Designing a minibinder against GDP-mannose pyrophosphatase

The target is GDP-mannose pyrophosphatase from Planctomycetota.

Target sequence: MDPSEDEELAWQGAHLHVNRRGAWEFVSRNSRRSAVGIVAVHEDLRVVLVEQFRPPVGRRLIELPAGLAGDIVGAENEDLIVAAKRELVEETGYVAAEWRLLVHGYSSPGLTDESITLFLAQGLERISQGGGVEGESIQIHEIPMDHILTWLRERKQSTDLKLLAALFAAREAIEQPRS

Starting binder sequence: KPNSIDLDGDYGLAYARYKNEDGELVALLATVKKKDGKLKAKSLKEADANPDDKDAPKSKSDKLKKYIEKYKNKKPDEFIEIDLEDLFEAIEEN

The predicted pose of the binder on its target:
């Protein structure tokens, strides 16, 4: 495939569209907003996780707190970290004193052009109950980092794979003293 | 600490915690922008505060009620001028 080939619109929905570039079909958000995700870790290494129903897969998943950036135009670095802080408090009720960028990547590059930026948040303080928007049931779990895979297996519950990648990156970051 | 402004460069998040006159714990949240030494807010929202937060000040201030009514979700897509220091003072005057 030639990366310079023109992109064609194949289908247009209310929130997403399908593009064609050469032989590839892929999904884009109409807003082109990127995602953020947060590994929020207590001093005792419990990780703050959310559980919610995901219509595209038809089940409740265990995930990181996450959401979309793009509310601040012209200040991309501030846009990402401010979005992460906002999403963490809105979904979980936590604010955090310390923030580190973990990694930037793509969610599923064979299917979509969505990118995601993952942050580590430490020094947690709970200022609200969190919980989600009207009509949603968002449940919060606080699980020791080294127990999460066992816990998921015991519950026989699906997860968003970004959670596992984020935990790997967060564990490495926590083990590195900050300069 | 019931009130904080957390900036990353010129942008950030502001929050405050207080008990209203009915004894309910409330958290206020806003995205903020600093310009010319002043703070502007985008979307002042209320959230349920942590019920175990015994340090939240109780507010009886009519000033705080007027601030909330004036700024709560009036223009969520725009930054509007809000005096967050004055708002936090109104919360603490209980």
């Amino acid at each position: 495939m030639d990366p310079s080939e023109d992109e064609e619109l194949a289908w247009q929905g209310a929130h997403l569209h399908v593009n064609r570039r050469g032989a590839w079909e892929f999904v884009s958000r109409n807003s082109r907003r990127s995602a953020v995700g947060i590994v929020a870790v207590h001093e005792d290494l419990r990780v703050v996780l959310v559980e919610q129903f995901r219509p595209p897969v038809g089940r409740r998943l265990i995930e990181l707190p996450a959401g979309l950036a793009g509310d601040i135009v012209g200040a991309e670095n501030e846009d990402l970290i401010v979005a992460a802080k906002r999403e963490l408090v809105e979904e979980t009720g936590y604010v955090a004193a310390e923030w580190r960028l973990l990694v930037h990547g793509y969610s599923s590059p064979g299917l979509t052009d969505e990118s995601i930026t993952l942050f580590l948040a430490q020094g947690l303080e709970r200022i609200s109950q969190g919980g989600g928007v009207e009509g949603e049931s968002i449940q919060i779990h606080e699980i020791p980092m080294d127990h999460i895979l066992t816990w998921l297996r015991e519950r026989k519950q699906s997860t968003d794979l970004k959670l596992l990648a984020a935990l790997f990156a967060a564990r490495e970051a926590i083990e590195q003293p900050r300069s | 600490k019931p009130n904080s402004i957390d900036l990353d460069g010129d942008y950030g998040l502001a929050y405050a915690r207080y008990k209203n006159e009915d004894g309910e714990l409330v958290a206020l949240l806003a995205t903020v922008k600093k310009k010319d030494g002043k703070l502007k807010a985008k979307s002042l929202k209320e959230a349920d505060a942590n019920p175990d937060d015994k340090d939240a000040p109780k507010s009886k201030s009519d000033k705080l009620k007027k601030y909330i009514e004036k700024y709560k979700n009036k223009k969520p897509d725009e930054f509007i001028e809000i005096d967050l220091e004055d708002l936090f003072e109104a919360i603490e005057e209980n």

All structures and binding outcomes here are computed predictions, not measurements.

1. Problem: In the starting binder, our first parent, Leu29 on strand 3 touches target Val89, and loop residue Asn50 touches target Arg126. What follows from changing Leu29 to Phe and Asn50 to Phe? Solution: Predicted binding is about the same, so the parent stays. Phe29 adds target Glu90, while Phe50 adds target Ser128, Gln129 and a backbone hydrogen bond with Ile127. Binder Pro51 loses target Gln129, which may offset part of the added contact.

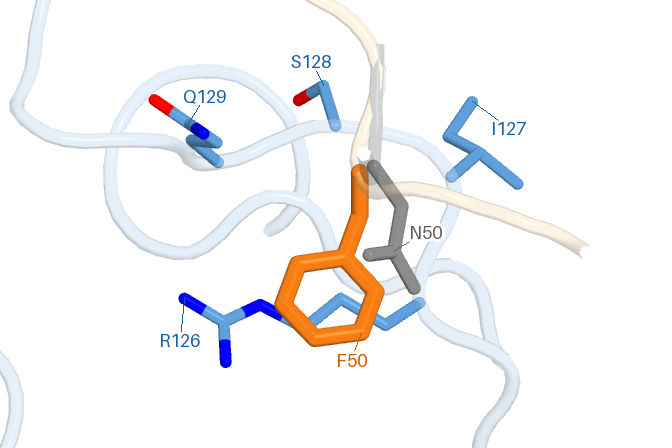
Asn50 to Phe, with the old side chain gray, the new one orange, and target Arg126, Ile127, Ser128 and Gln129 blue. These views use one predicted model apiece and draw its polar contacts as dashes; the text goes by what most predictions agree on, which may be fewer bonds.

2. Problem: Binder Lys42, on strand 4, hydrogen-bonds to the backbone of target Asp71. How does Lys42 to Ile fare? Solution: This variant is predicted to bind far more tightly and becomes the parent. Ile42 lies against target Ile72, Gly74 and Ala75, and binder Ser43 also reaches Ile72. This largely nonpolar loop probably suits a branched hydrocarbon better than a flexible, charged chain.

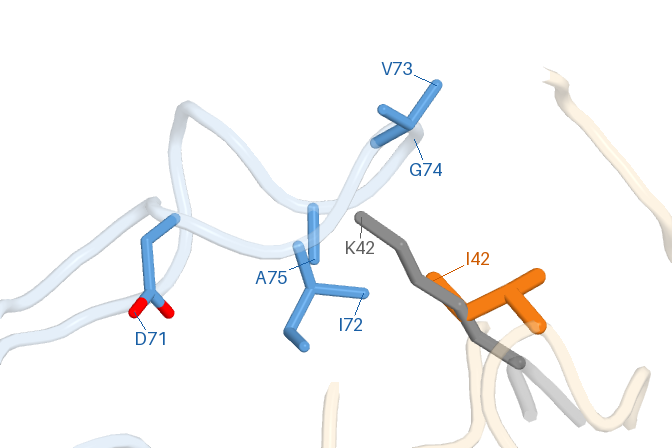
Lys42 to Ile beside the target stretch from Asp71 to Ala75.

3. Problem: Binder Asp6, on strand 1, forms a salt bridge with target Lys85. Does Asp6 to Glu make a difference? Solution: The replacement is expected to hurt, and Asp6 stays. Glu6 keeps both the bridge and the packing, so the contacts do not explain the loss.

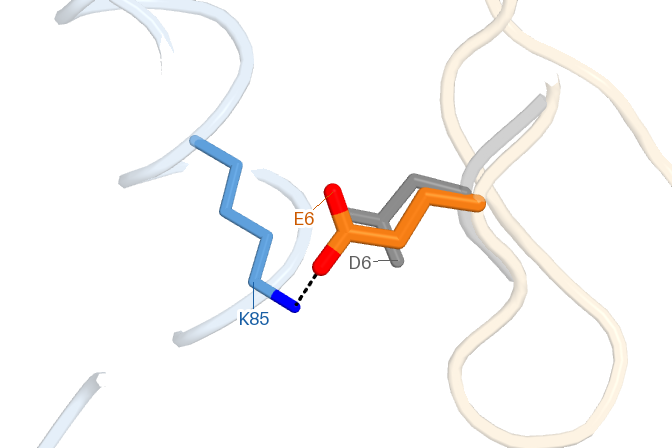
Asp6 to Glu beside target Lys85.

4. Problem: Binder Gly12, on strand 2, grazes target Val82, while Lys72 in the binder's first helix pairs with target Glu134. What happens with Gly12 to Leu and Lys72 to Tyr? Solution: The result is a large predicted loss, and neither is kept. The variant cannot be placed reliably on the target. Crowding at position 12 or removal of the salt bridge could be responsible.

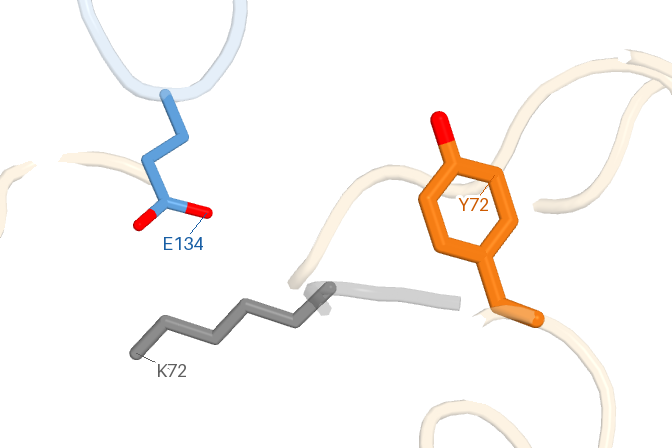
Lys72 to Tyr near target Glu134, with the variant laid onto the parent's pose.

5. Problem: Binder Leu29 now contacts Val89 and Glu90 on a target helix. What does Leu29 to Val do? Solution: Predicted affinity hardly moves, and the parent stays. Val29 retains only Val89, which binder Tyr15 now touches too. The site seems to tolerate a smaller nonpolar side chain.

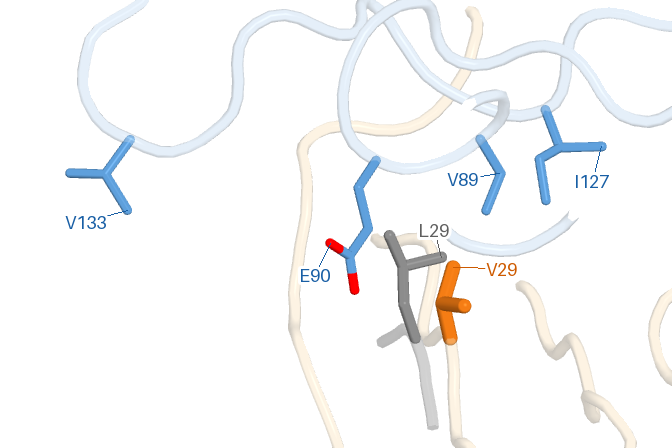
Leu29 to Val among target Val89, Glu90, Ile127 and Val133.

6. Problem: Binder loop residue Ala49 lightly brushes target Ile127, Ser128 and Gln129. What comes of Ala49 to Ile? Solution: It is predicted to impair binding and is dropped. Ile49 makes no closer contact despite its bulk. Elsewhere, binder Asp8 loses its bridge to target Lys85 and nears the like-charged target Asp79, suggesting an unfavorable shift of the binder.

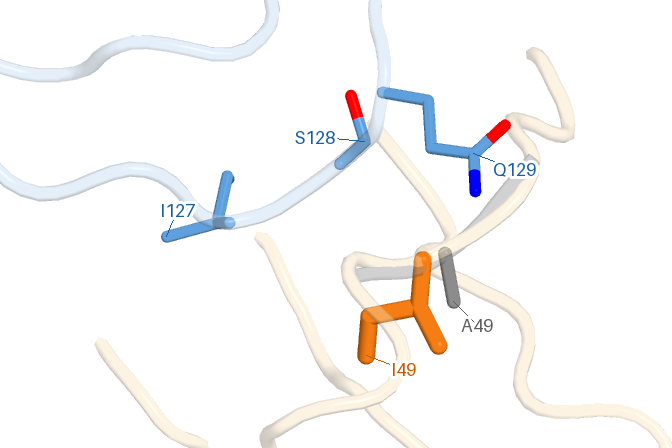
Ala49 to Ile beside target Ile127, Ser128 and Gln129.

7. Problem: On binder strand 1, Asp8 touches target Ile81 and Val82 and bridges to Lys85. On strand 2, Leu13 rests against target Lys85 and Arg86. How do Asp8 to Ile and Leu13 to Gln fare together? Solution: Predicted affinity decreases sharply, and the parent stays. No trustworthy arrangement of the complex emerges. Losing a charge pair and making a packing residue polar are both plausible causes, but their effects cannot be separated.

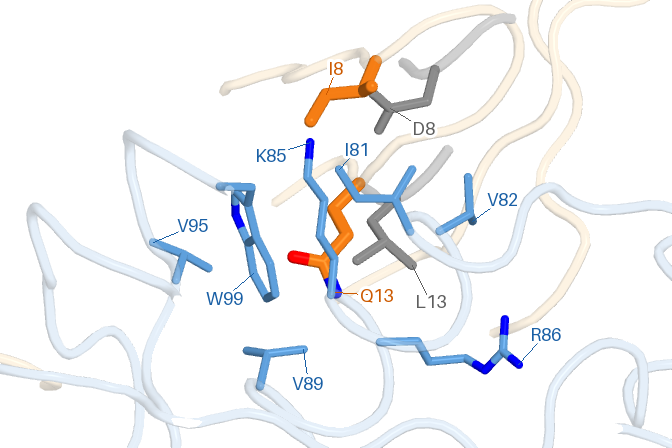
Asp8 to Ile and Leu13 to Gln, laid onto the parent's pose near target Ile81, Val82, Lys85 and Arg86.

8. Problem: Consider again binder Asp6 and its salt bridge with target Lys85. What about Asp6 to Tyr? Solution: The variant is predicted to bind far more weakly and is set aside. Its position on the target is uncertain. Tyrosine cannot supply the charge, and since glutamate also falls short, this position probably needs a side chain both acidic and short.

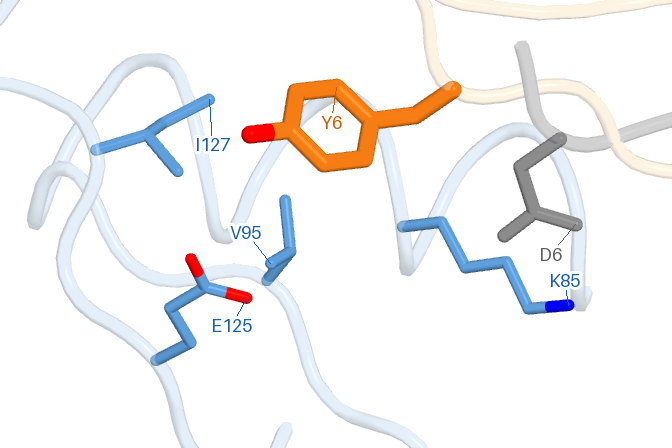
Asp6 to Tyr with target Lys85, Val95, Glu125 and Ile127.

9. Problem: Binder Tyr11, on strand 2, spans target Ala75, Glu78 and Val82. What is the effect of Tyr11 to Val? Solution: This is a predicted loss, so Tyr11 remains. Val11 reaches only Ala75, and binder Leu13 loses target Arg86, although binder Lys33 gains a hydrogen bond to the backbone of target Gly74. Valine appears too short to cover both loop and helix.

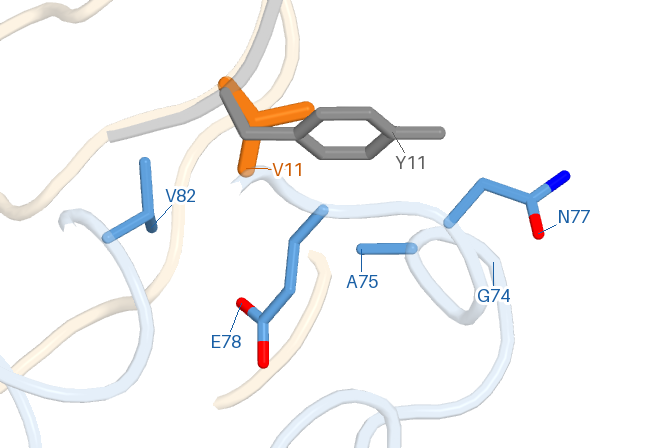
Tyr11 to Val near target Ala75, Asn77, Glu78 and Val82.

10. Problem: Binder loop residue Phe79 leans on target Val73 and Gly74. How does Phe79 to Val compare? Solution: It is expected to help, and the variant becomes the parent. Val79 touches only Val73, and binder Ile42 loses target Ala75. These reduced contacts do not explain the gain, though a smaller group may fit more easily beside the loop.

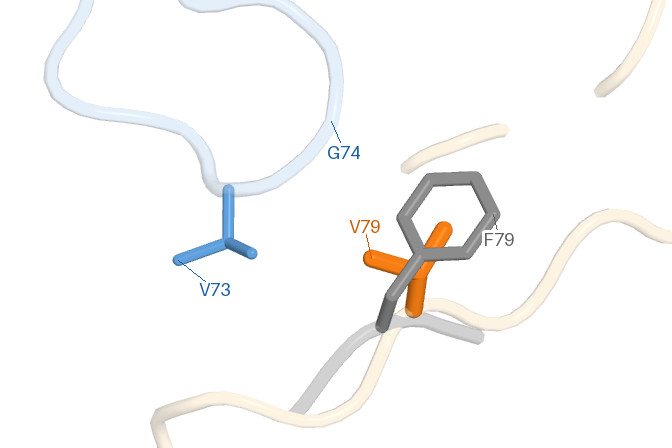
Phe79 to Val beside target Val73 and Gly74.

11. Problem: Binder Asp8 sits against target Ile81 and Val82 while pairing with Lys85. What does Asp8 to Glu bring? Solution: Predicted binding is essentially unchanged, and Asp8 stays. Glu8 preserves the same packing and salt bridge. Unlike position 6, this position apparently accommodates either length of acid.

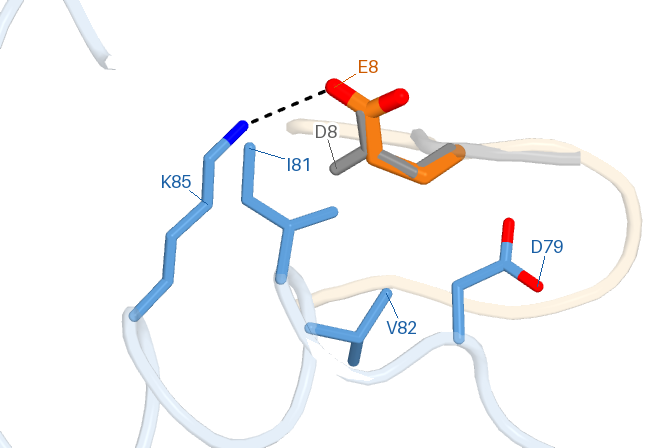
Asp8 to Glu among target Asp79, Ile81, Val82 and Lys85.

12. Problem: Binder Ala47, on strand 4, only just meets target Ser128. Does Ala47 to Ser alter anything? Solution: It is expected to be about neutral and is not carried forward. The new hydroxyl hydrogen-bonds to Ser128, but that may merely repay the cost of giving up bonds to water.

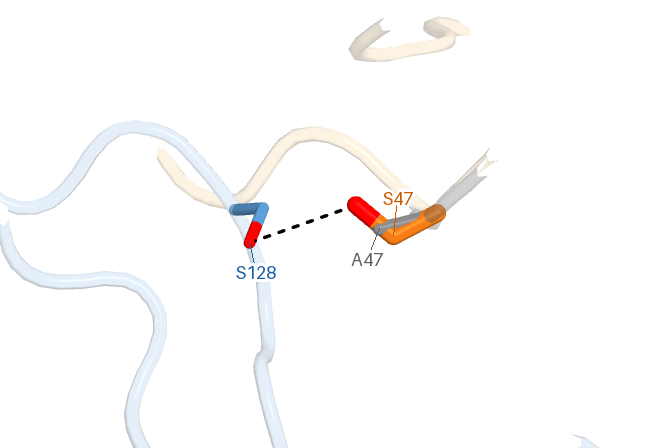
Ala47 to Ser beside target Ser128.

13. Problem: Binder Thr31, on strand 3, skims target Ile72, Ala75, Glu78 and Arg86. Binder Asp48, on strand 4, shares a backbone hydrogen bond with target Gln129. What follows from Thr31 to Ile and Asp48 to Thr? Solution: Predicted affinity decreases, leaving the parent in place. Ile31 settles against Arg86, and Thr48 keeps the bond and packing with Gln129. The contacts offer no clear cause, and neither replacement can be singled out.

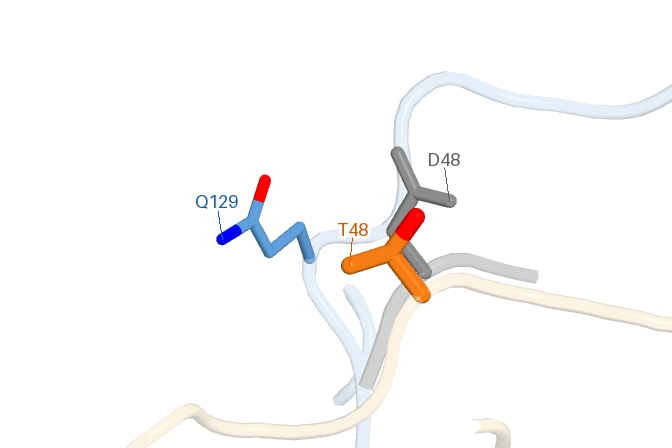
Asp48 to Thr beside target Gln129.

14. Problem: Binder loop residues Ala49 and Asn50 lie loosely along the target stretch from Arg126 to Gln129. What happens with Ala49 to Gly and Asn50 to Asp? Solution: The pair is predicted to improve binding, and both enter the parent. Gly49 remains peripheral, while Asp50 rests against target Arg126 and Ser128. Binder Leu13 gains target Val82, and binder Ile42 gains target Ile72 and Ala75. Glycine may relax the loop, and an acid may suit the nearby arginine, but neither is tested alone.

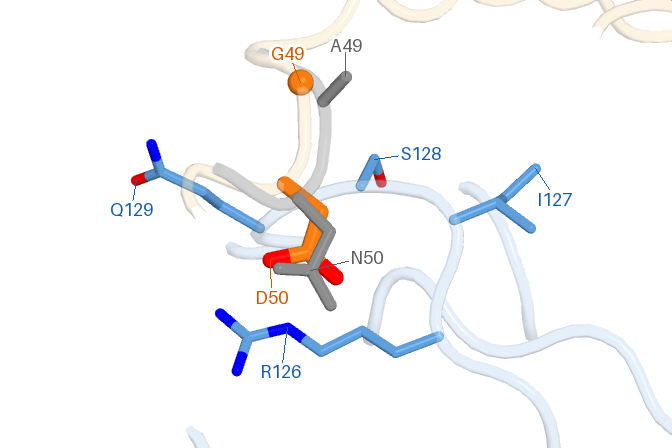
Ala49 to Gly and Asn50 to Asp along target Arg126, Ile127, Ser128 and Gln129.

15. Problem: Binder Leu29 still touches target Val89 and Glu90. How does Leu29 to Tyr fare? Solution: The variant is predicted to bind more weakly, so Leu29 stays. Tyr29 keeps both partners, but binder Leu13 loses target Val82 and Arg86, and binder Ile42 loses target Ala75. Phenylalanine is tolerated in variant 1, albeit with another replacement and parent, so the hydroxyl may matter more than the ring.

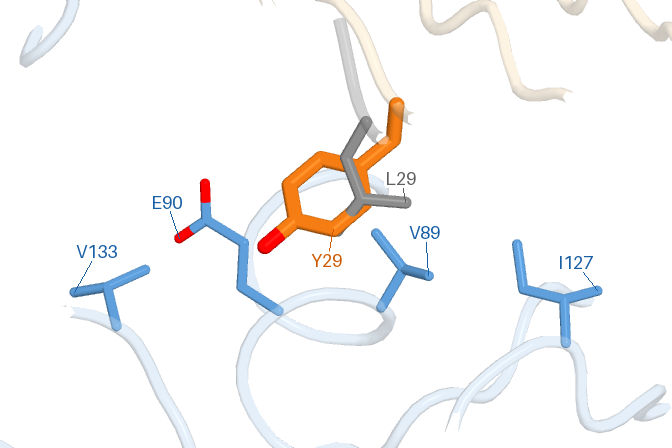
Leu29 to Tyr among target Val89, Glu90, Ile127 and Val133.

16. Problem: Binder Ile42 covers target Ile72, Gly74 and Ala75. What does Ile42 to Lys do in this parent? Solution: Restoring lysine is expected to hurt, and Ile42 is retained. Lys42 keeps Gly74 and Ala75 but loses Ile72, and binder Val79 leaves target Val73. This supports the inference that the loop prefers a nonpolar partner here.

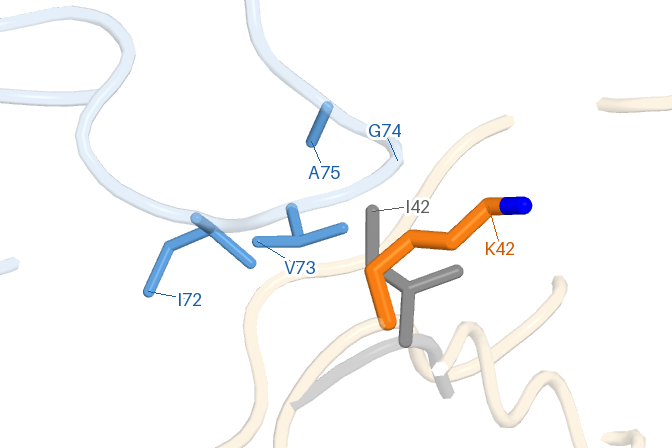
Ile42 to Lys beside target Ile72, Val73, Gly74 and Ala75.

17. Problem: Binder Lys45, on strand 4, bridges to target Glu90 and touches Val133 and Glu134, while binder Leu29 meets target Val89 and Glu90. What comes of Leu29 to Gln with Lys45 to Asn? Solution: The predicted loss is large, and both are discarded. Each amide hydrogen-bonds to Glu90, but the salt bridge and the contacts with Val133 and Glu134 disappear. Neutral hydrogen bonds probably substitute poorly for charge pairing and packing, though each replacement's share is unknown.

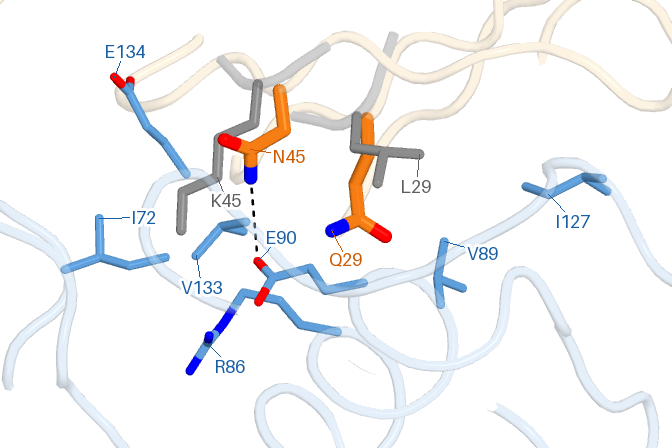
Leu29 to Gln and Lys45 to Asn near target Val89, Glu90, Val133 and Glu134.

18. Problem: Binder Thr31 has glancing contact with target Ile72, Ala75, Glu78 and Arg86, as binder Ala47 does with target Ser128 and Val133. What about Thr31 to Gln with Ala47 to Trp? Solution: They are predicted to impair binding severely, and the parent stays. No dependable model of the complex results. Light contact need not mean spare room, and either larger side chain could crowd the interface.

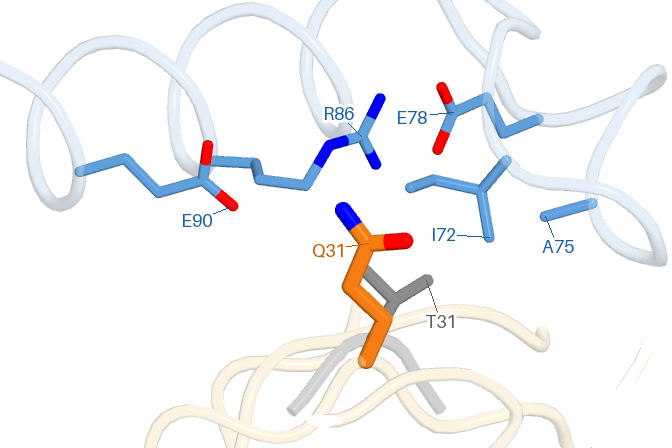
Thr31 to Gln, laid onto the parent's pose near target Ile72, Ala75, Glu78 and Arg86.

The best design is variant 14, which carries Lys42 to Ile, Ala49 to Gly, Asn50 to Asp and Phe79 to Val. It is predicted to bind far more tightly than the start, and its interface is modelled with confidence.

Final binder sequence: KPNSIDLDGDYGLAYARYKNEDGELVALLATVKKKDGKLKAISLKEADGDPDDKDAPKSKSDKLKKYIEKYKNKKPDEVIEIDLEDLFEAIEEN

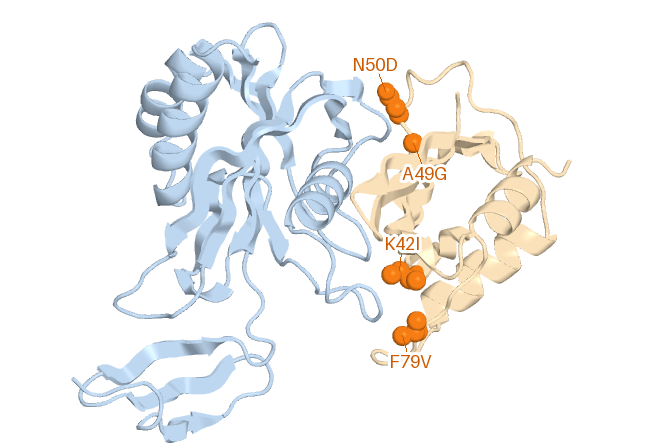
The final complex, with the target pale blue, the binder pale orange and side chains that differ from the start as orange spheres.

What does this target want from a binder? Along the target helix, the predictions favor complementary charges around nonpolar packing. Target Lys85 is best met by Asp at binder position 6 and either acid at 8, and target Glu90 pairs with binder Lys45. Binder Tyr11, Leu13 and Leu29 supply the packing, with valine tolerated at 29. Binder Tyr15 and Arg17 contact target Val95, Glu125 and Ile127 between them, although no variant tests either.

At the target loop from Ile72 to Ala75, the predictions favor branched nonpolar side chains, chiefly binder Ile42 and also Val79. Beside target Arg126 to Gln129, they favor binder Gly49 and Asp50 together, next to the backbone hydrogen bond made by binder Asp48.

They disfavor longer side chains at binder position 6, valine at 11, tyrosine at 29, lysine at 42 and isoleucine at 49. On the less specific evidence of paired replacements, they also discourage removing the charges at 8, 45 and 72, making 13 or 29 polar, and putting bulky groups at 12, 31 and 47.